# Side-chain swaps in a nanobody against a SnoaL-like protein

The target is a SnoaL-like domain-containing protein from Pseudomonadota.

Target sequence: MPDTETSTAAEPDYDRLLRANLDRVFNERDAGKRAAALDELFVDEPVMYEPNDVVRGRAAIADVAGKLLEQFGPTFRFSPAGVAVGHHGLGTLRWEAGPDGGPVAVTGTDVAEMVGGRIARLWVLLNPPST

Starting nanobody, numbered sequentially along the chain: EVQLVESGGGLVQPGGSLTLSCAASGFTVSNYFMAWYRQAPGKKRELVAGISTEDYKYYMDSVKGRFTISRDNAKNSVYLQMNSLRAEDTAVYYCAALDFSTGSLSLYWGQGTLVTVSS

Co-folded model of the target and the binder:
């Protein structure tokens, strides 16, 4: 007979994981360090949802992050805007981005589904510009 | 459709001045973070100056005090006033807009305008 376990996984530390994603993936300009961070923080086959694109796999996510940083230049960075909150495997973190020491250029929210303490799906939600 | 058209580049002596212009169409510049980037031969593109939707400004350290970014909403245009130009300012200058009106984090680029600072 198959052994059925009742699993009560501890809640992941949503704030730690989502801040680490910003700092070690989307702020990391070294491709090797970024790839290593993805291996640690993301499941084997993660999916990142952007409004106009679906990015599948750790390598593709790393490439998107690298291209974004290349486009915006070496001073551009993402910063948490408050602490992450979450429960039942869904976490959210608001963030701001712009040149370091300069004005906020864009704000958004990362929404992530966690599986086994790792990011399985990540929605990148950008705030619209002011009217 | 979205377009950014740069103008005002040229050849100038060290210590001289130029004004770059960026005319935008297809969107309203006051609703976006607008920026000037530059790329020298063999170098990566770098952010020179930016202006937020709330008119807060950013300058890279090497141009601070020499360059001024501004926005004219009536003309839907962005400007870069460049004073006290140096040889190391020689580059193609690009106007850019951070596009998040469609919910995608990307930059729109113009075609660029060449600035050459040479004695």
């Amino acid at each position: 007979m198959p052994d059925t376990e009742t699993s009560t996984a501890a809640e992941p530390d949503y704030d730690r994981l989502l801040r680490a994603n910003l700092d070690r993936v989307f702020n990391e300009r070294d491709a090797g360090k970024r790839a290593a961070a993805l291996d640690e923080l993301f499941v084997d086959e993660p999916v990142m949802y952007e409004p106009n694109d679906v990015v599948r796999g750790r390598a593709a996510i790393a490439d998107v992050a690298g291209k974004l940083l290349e486009q915006f230049g070496p001073t551009f960075r993402f910063s948490p805007a408050g602490v992450a909150v979450g429960h039942h495997g869904l976490g959210t973190l608001r963030w701001e981005a712009g040149p370091d020491g300069g004005p906020v250029a864009v704000t958004g929210t990362d929404v992530a589904e966690m599986v086994g303490g790792r990011i399985a799906r990540l929605w990148v939600l950008l705030n619209p510009p002011s009217t | 459709e979205v377009q950014l058209v740069e103008s005002g580049g040229g050849l100038v002596q060290p210590g001289g001045s130029l004004t770059l212009s960026c005319a935008a169409s297809g969107f309203t510049v006051s609703n976006y973070f607008m920026a000037w980037y530059r790329q020298a031969p063999g170098k990566k593109r770098e952010l020179v100056a930016g202006i937020s939707t709330e008119d807060y400004k950013y300058y890279m350290d090497s141009v601070k005090g020499r360059f001024t970014i501004s926005r004219d909403n009536a003309k839907n245009s962005v400007y870069l006033q460049m004073n006290s130009l140096r040889a190391e300012d020689t580059a193609v200058y690009y106007c850019a807009a951070l596009d998040f009106s469609t919910g995608s984090l990307s930059l729109y680029w113009g075609q660029g305008t060449l600035v050459t600072v040479s004695s």

All structures and outcomes described here are computed predictions, and none has been measured.

## K57T and F100W

The first mutant combines K57T in CDR2 with F100W in CDR3 and ranks higher than the starting nanobody. Position 57 only grazes target P103 with either side chain. At position 100, tryptophan keeps the phenylalanine's contacts with target V106, L126 and P129 and extends to N127 and P128, while binder Y58 gains target G102. The broader ring may explain the gain, but neither swap is tested alone. This mutant becomes the parent, the design on which further swaps are made.

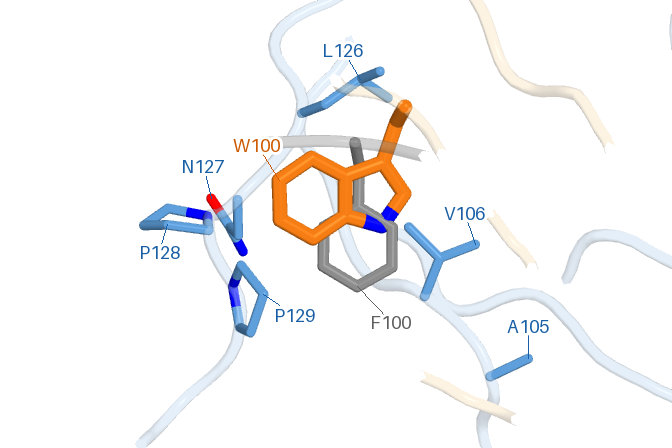
F100W beside target V106 and L126 to P129, with the old side chain gray, the new one orange and target residues blue. Dashes in these pictures mark polar contacts in a single prediction; the description keeps to bonds found in a majority of the models.

## S106L

The CDR3 swap S106L is predicted to weaken binding greatly. Serine lightly touches target Q71 and F72, whereas leucine brushes only Q71, and binder N31 loses its contact with target T131. Such small changes do not explain so large a drop. The parent keeps S106.

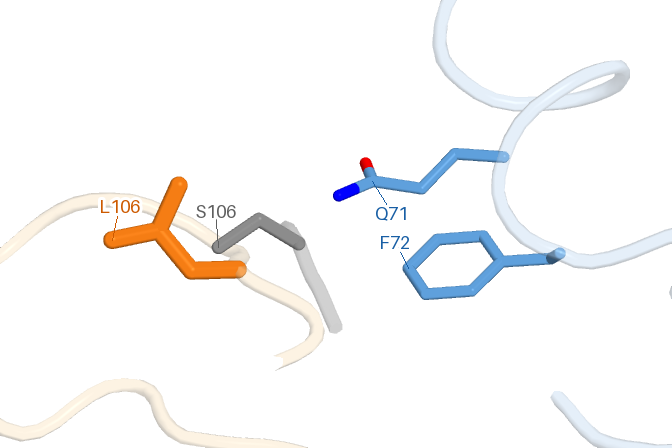
S106L beside target Q71 and F72.

## Y58D

With Y58D in CDR2, the mutant ranks far lower. The parent's tyrosine lies against P99, G102 and P103 in a target loop, but the mutant cannot be placed reliably on the target. Proline and glycine offer a surface suited to a flat ring, which a short, charged aspartate probably cannot cover. Y58 stays.

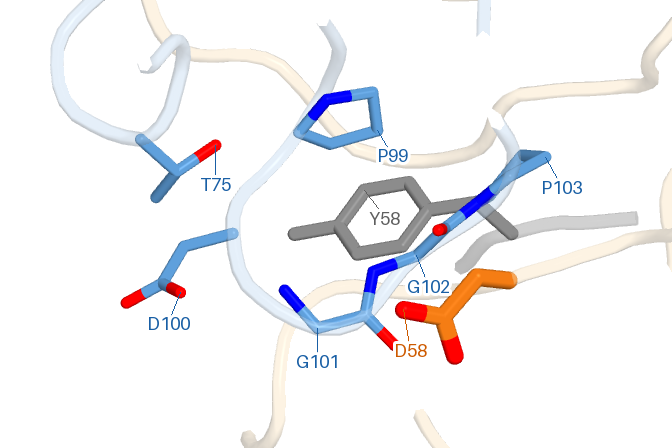
Y58D with target T75 and the loop from P99 to P103.

## E54S and S104Y

Pairing E54S in CDR2 with S104Y in CDR3 is expected to give a weaker binder. Position 54 loses its faint contact with target S130. At position 104, a serine that skims target E50 and L126 becomes a tyrosine resting against D53. An acidic side chain may be a poor partner for the ring, though either swap could be responsible. Neither is kept.

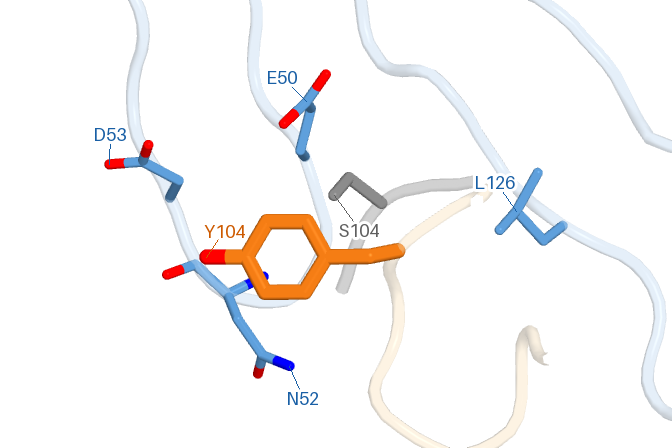
S104Y among target E50, N52, D53 and L126.

## Y56F

The CDR2 swap Y56F leaves the ranking about the same. Both rings sit against target P103, which suggests that the tyrosine hydroxyl adds little. Binder Y37, in the framework, loses its packing against target F72 without an evident net cost. The parent is unchanged.

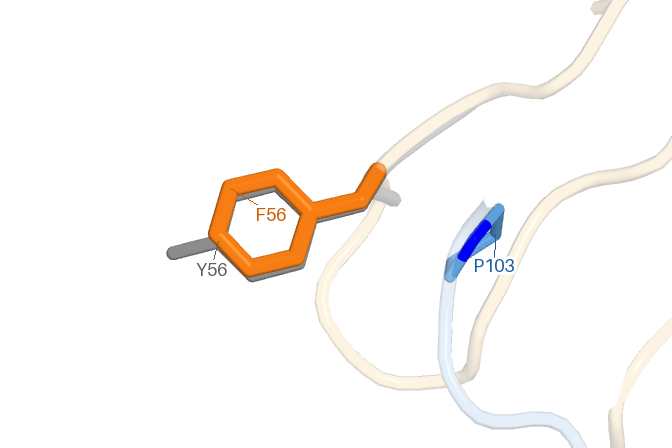
Y56F next to target P103.

## L107W

Introducing L107W in CDR3 is predicted to weaken binding. Leucine lies against Q71 and F72 of a target helix, and its backbone hydrogen-bonds to Q71. Tryptophan keeps the packing and reaches target F76, as does binder L47. However, the hydrogen bond disappears, along with a salt bridge between binder K44 and target E70. The bulky ring may shift the nanobody enough to cost these polar contacts. L107 is retained.

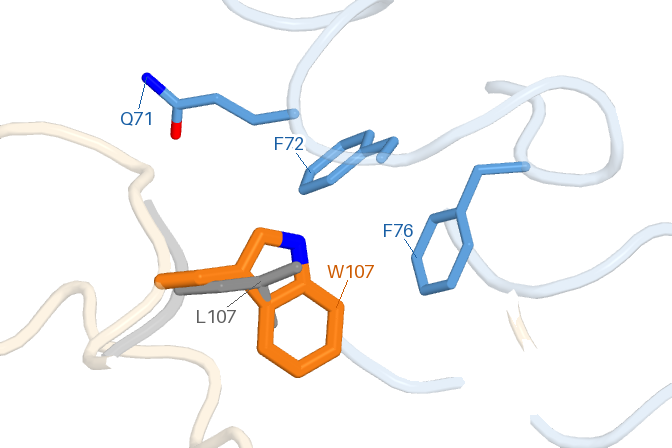
L107W with target Q71, F72 and F76.

## F33M

The mutant carrying F33M in CDR1 is expected to be a much weaker binder. In the parent, phenylalanine rests on target P99 and A105; with methionine, no dependable complex emerges. Both side chains are hydrophobic, so the site probably needs the flat, rigid shape of a ring as well. The swap is dropped.

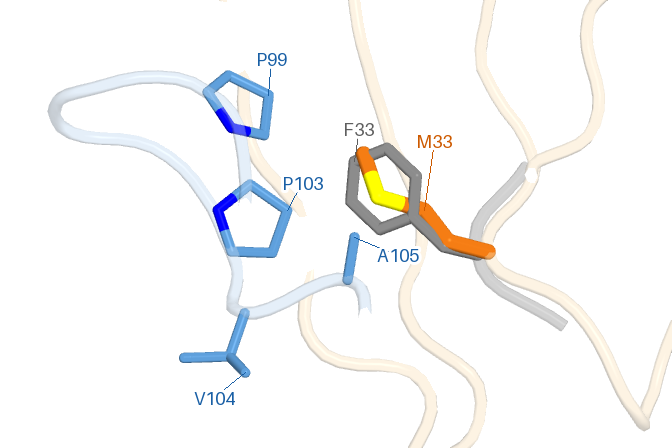
F33M near target P99, P103, V104 and A105.

## Y56G

Y56G removes a CDR2 side chain altogether and is predicted to strengthen binding. Glycine only grazes target P103, where tyrosine lay against it, and binder Y58 also loses P103. Lost contacts do not in themselves explain a gain. Since phenylalanine here performs like tyrosine, either ring may crowd the site, or the binder loop may benefit from glycine's backbone freedom. This mutant becomes the parent.

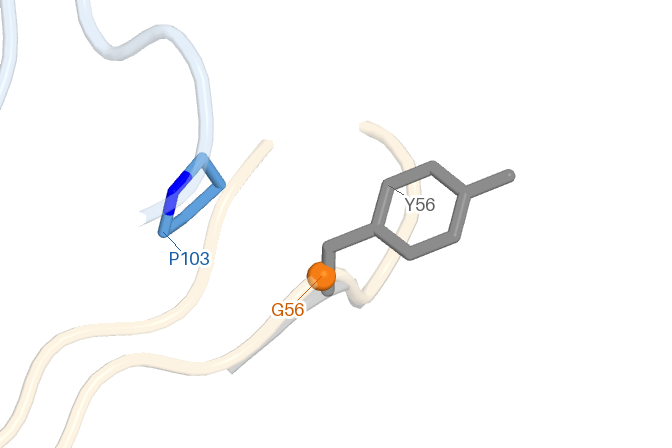
Y56G next to target P103.

## N31P and L105Y

Together, N31P in CDR1 and L105Y in CDR3 rank lower than the parent. Asparagine's hydrogen bond to the backbone of target S130 gives way to light proline contacts with P129 and S130. Binder L105 nestles among target L68, F72, F78 and V106, of which tyrosine retains only L68. Both losses are plausible causes, and this mutant cannot separate them. Neither swap is carried forward.

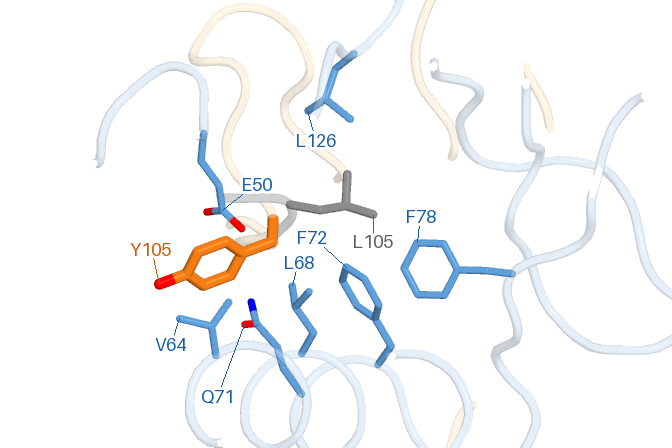
L105Y amid target residues including L68, F72, F78 and L126.

## F33L and S106K

Combining F33L in CDR1 with S106K in CDR3 is predicted to weaken binding sharply. The swaps replace the ring that meets target P99 and A105 and the serine at the edge of target Q71 and F72. The mutant's placement is too uncertain to assign new contacts. Both positions have already been sensitive to single swaps, so either could account for the result. The parent stands.

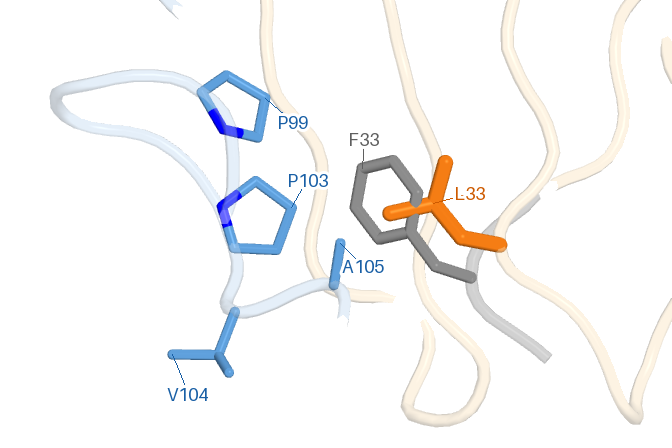
F33L near target P99, P103, V104 and A105.

## L105Y

On its own, L105Y also ranks lower. Tyrosine contacts target L68, F72 and L126 but gives up leucine's contacts with F78 and V106. Elsewhere, binder Y58 regains target P103, and binder S101 takes over from Y32 against target P129. The swap is thus unfavorable even without N31P, probably because a long ring with a polar tip fits this hydrophobic patch less well than leucine. L105 stays.

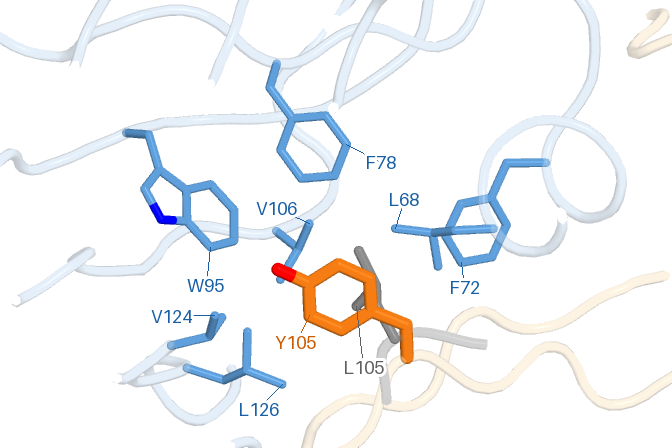
L105Y with target L68, F72, F78, W95, V106, V124 and L126.

## Y58T, W100I and L107T

A mutant with Y58T in CDR2 and both W100I and L107T in CDR3 is expected to be a far weaker binder. In the parent, Y58 covers target P99 and G102, and L107 engages target Q71 and F72. W100 spans target V106, L126, N127 and P129 and hydrogen-bonds to the N127 backbone. With smaller, beta-branched replacements, no trustworthy binding arrangement is found. Lost hydrophobic surface is a likely cause, but the share of each swap is unknown, and none is kept.

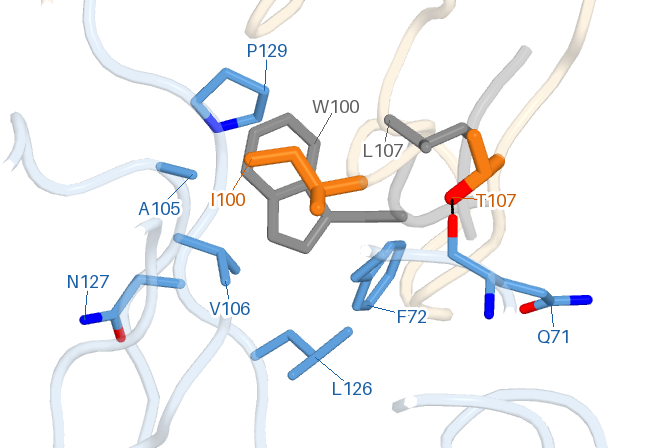
W100I and L107T with target residues including Q71, F72, V106, L126, N127 and P129.

## F33H and Y58L

Swapping in F33H in CDR1 and Y58L in CDR2 gives a mutant that ranks far lower. Both parent rings touch target P99, with F33 also reaching A105 and Y58 reaching G102. The mutant has no reliable pose from which to read contacts. Histidine is more polar than phenylalanine and leucine lacks a flat face, so the pair may cover this proline poorly. The parent keeps both residues.

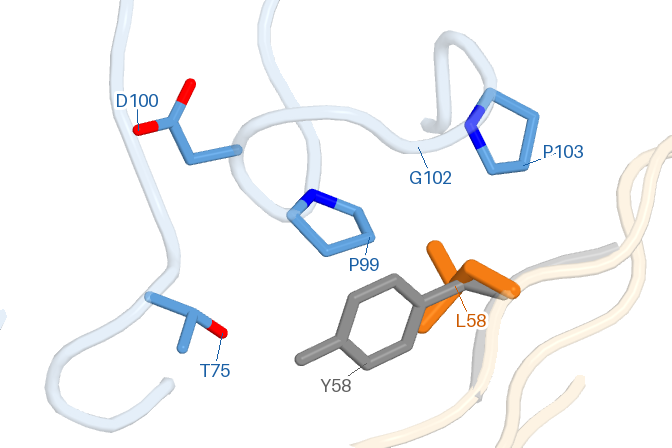
Y58L laid onto the parent's pose, near target T75, P99, D100, G102 and P103.

## N31D

The CDR1 swap N31D is expected to make a stronger binder. Asparagine hydrogen-bonds to the backbone of target S130, whereas aspartate merely brushes P129, so the contacts do not account for the gain. The result does suggest that this hydrogen bond is dispensable. D31 enters the parent.

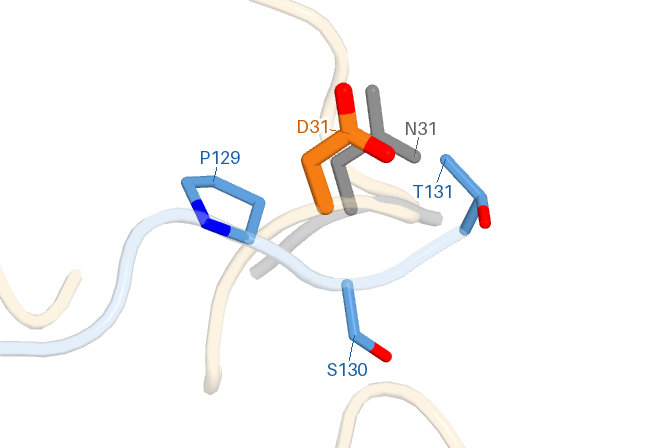
N31D beside target P129, S130 and T131.

## D31N, Y32A and W100L

With D31N and Y32A in CDR1 and W100L in CDR3, the mutant ranks higher. The restored asparagine now rests against target P129, while alanine at position 32 gives up tyrosine's contact with that proline. Leucine at position 100 meets target V106 and P129, where tryptophan lay along L126 to P129. Binder L98 loses target A105, and binder L105 loses target F72.

Smaller side chains may let the two binder loops settle better around P129, but no single swap can be credited. All three pass into the new parent.

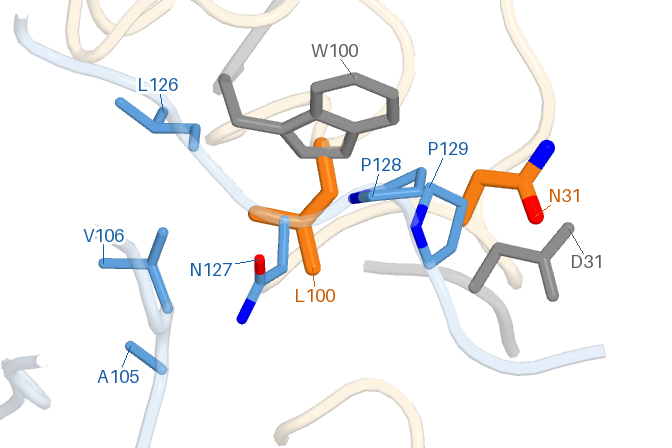
W100L and D31N with target A105, V106 and L126 to P129.

## L105V and L107I

The CDR3 swaps L105V and L107I are predicted to weaken binding severely. L105 reaches target L68, F78, W95, V106 and L126, while the shorter valine reaches only L126. Isoleucine at position 107 still lies against target Q71 and F72 but lacks the backbone hydrogen bond to Q71. Both replacements are hydrophobic, so length and branching appear to matter at one or both sites. The leucines remain.

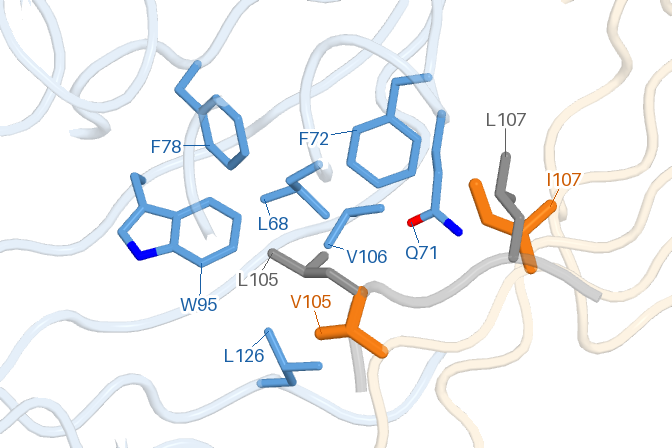
L105V and L107I among target L68, Q71, F72, F78, W95, V106 and L126.

## F33Y and S52R

F33Y in CDR1, together with S52R in CDR2, ranks lower. Tyrosine keeps target P99 and A105 and adds P103. Arginine keeps serine's contact with target P103, adds A105, and hydrogen-bonds to the backbone of V104 and A105. Binder L98 also regains target A105, and the backbone of binder T102 bonds to target N52, but binder L105 loses target F78. That loss, or the cost of burying polar groups, may outweigh the additions. Neither swap is adopted.

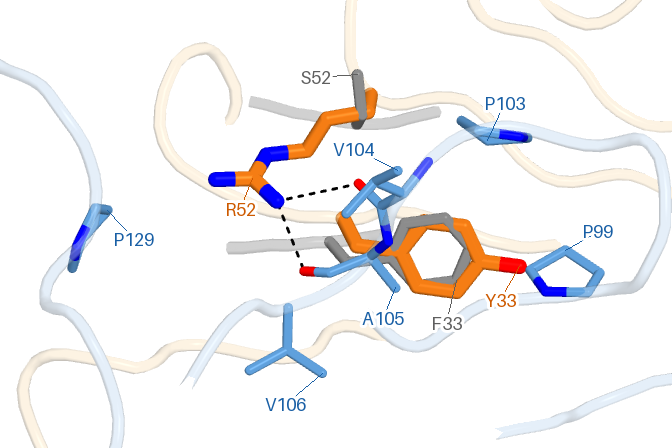
F33Y and S52R near target P99, P103 to V106 and P129.

## E54Q and Y58W

The CDR2 pair E54Q and Y58W leaves predicted binding essentially unchanged. Position 54 skims target S130 with either side chain. Tryptophan keeps tyrosine's contacts with target P99 and G102, adds T75, and hydrogen-bonds to the backbone of D100. Set beside the mutants carrying aspartate, threonine or leucine here, this suggests that an aromatic face matters more than extra reach. The parent is retained.

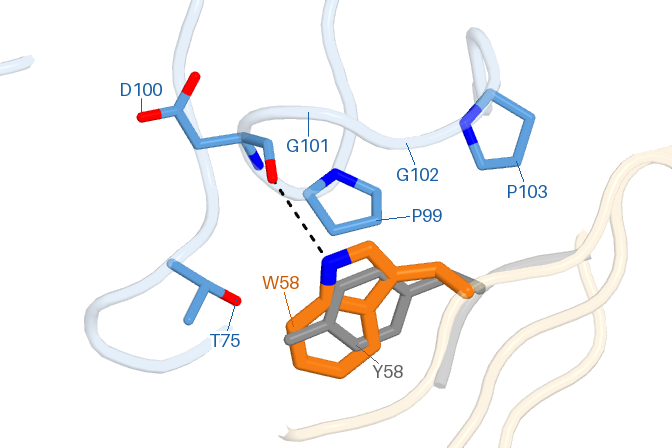
Y58W with target T75 and the loop from P99 to P103.

## The resulting nanobody

The best design overall carries Y32A, Y56G, K57T and F100L relative to the start. It ranks far higher than the starting nanobody, and its interface is predicted with confidence.

Final sequence: EVQLVESGGGLVQPGGSLTLSCAASGFTVSNAFMAWYRQAPGKKRELVAGISTEDGTYYMDSVKGRFTISRDNAKNSVYLQMNSLRAEDTAVYYCAALDLSTGSLSLYWGQGTLVTVSS

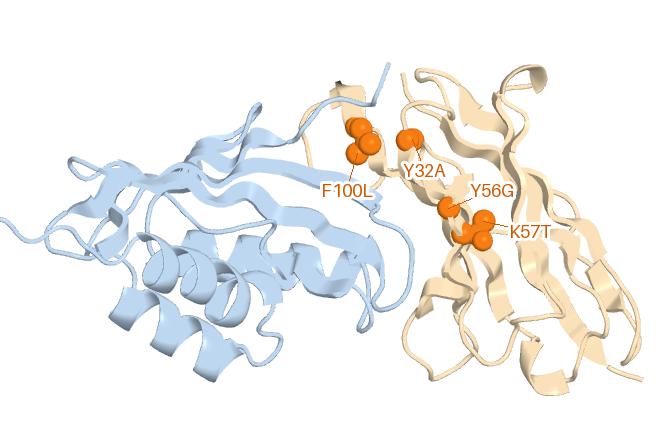
The final complex, with the target pale blue, the binder pale orange and side chains that differ from the start as orange spheres.

## What this target wants from a binder

The predictions favor leucines in CDR3. Binder L105 fits the hydrophobic patch formed by target L68, F78, W95, V106 and L126, and binder L107 lies against target Q71 and F72 with a backbone hydrogen bond to Q71. Mutants with aromatic or beta-branched residues at these positions all rank lower. Position 100 appears more flexible, with either tryptophan or leucine against target P129 in higher-ranking designs.

Around target P99, the predictions favor aromatic rings: phenylalanine at binder position 33, and tyrosine or perhaps tryptophan at 58. Binder L47 also meets this proline, and binder Y37 and L98 meet target F72, although no swap tests them.

Small residues suit the margins, notably glycine at binder position 56 and serine at 106. The single swaps most strongly disfavored are F33M, Y58D and S106L. Adding bulk just to gain contacts is unreliable here, since several mutants that reach new target residues rank no higher than their parent.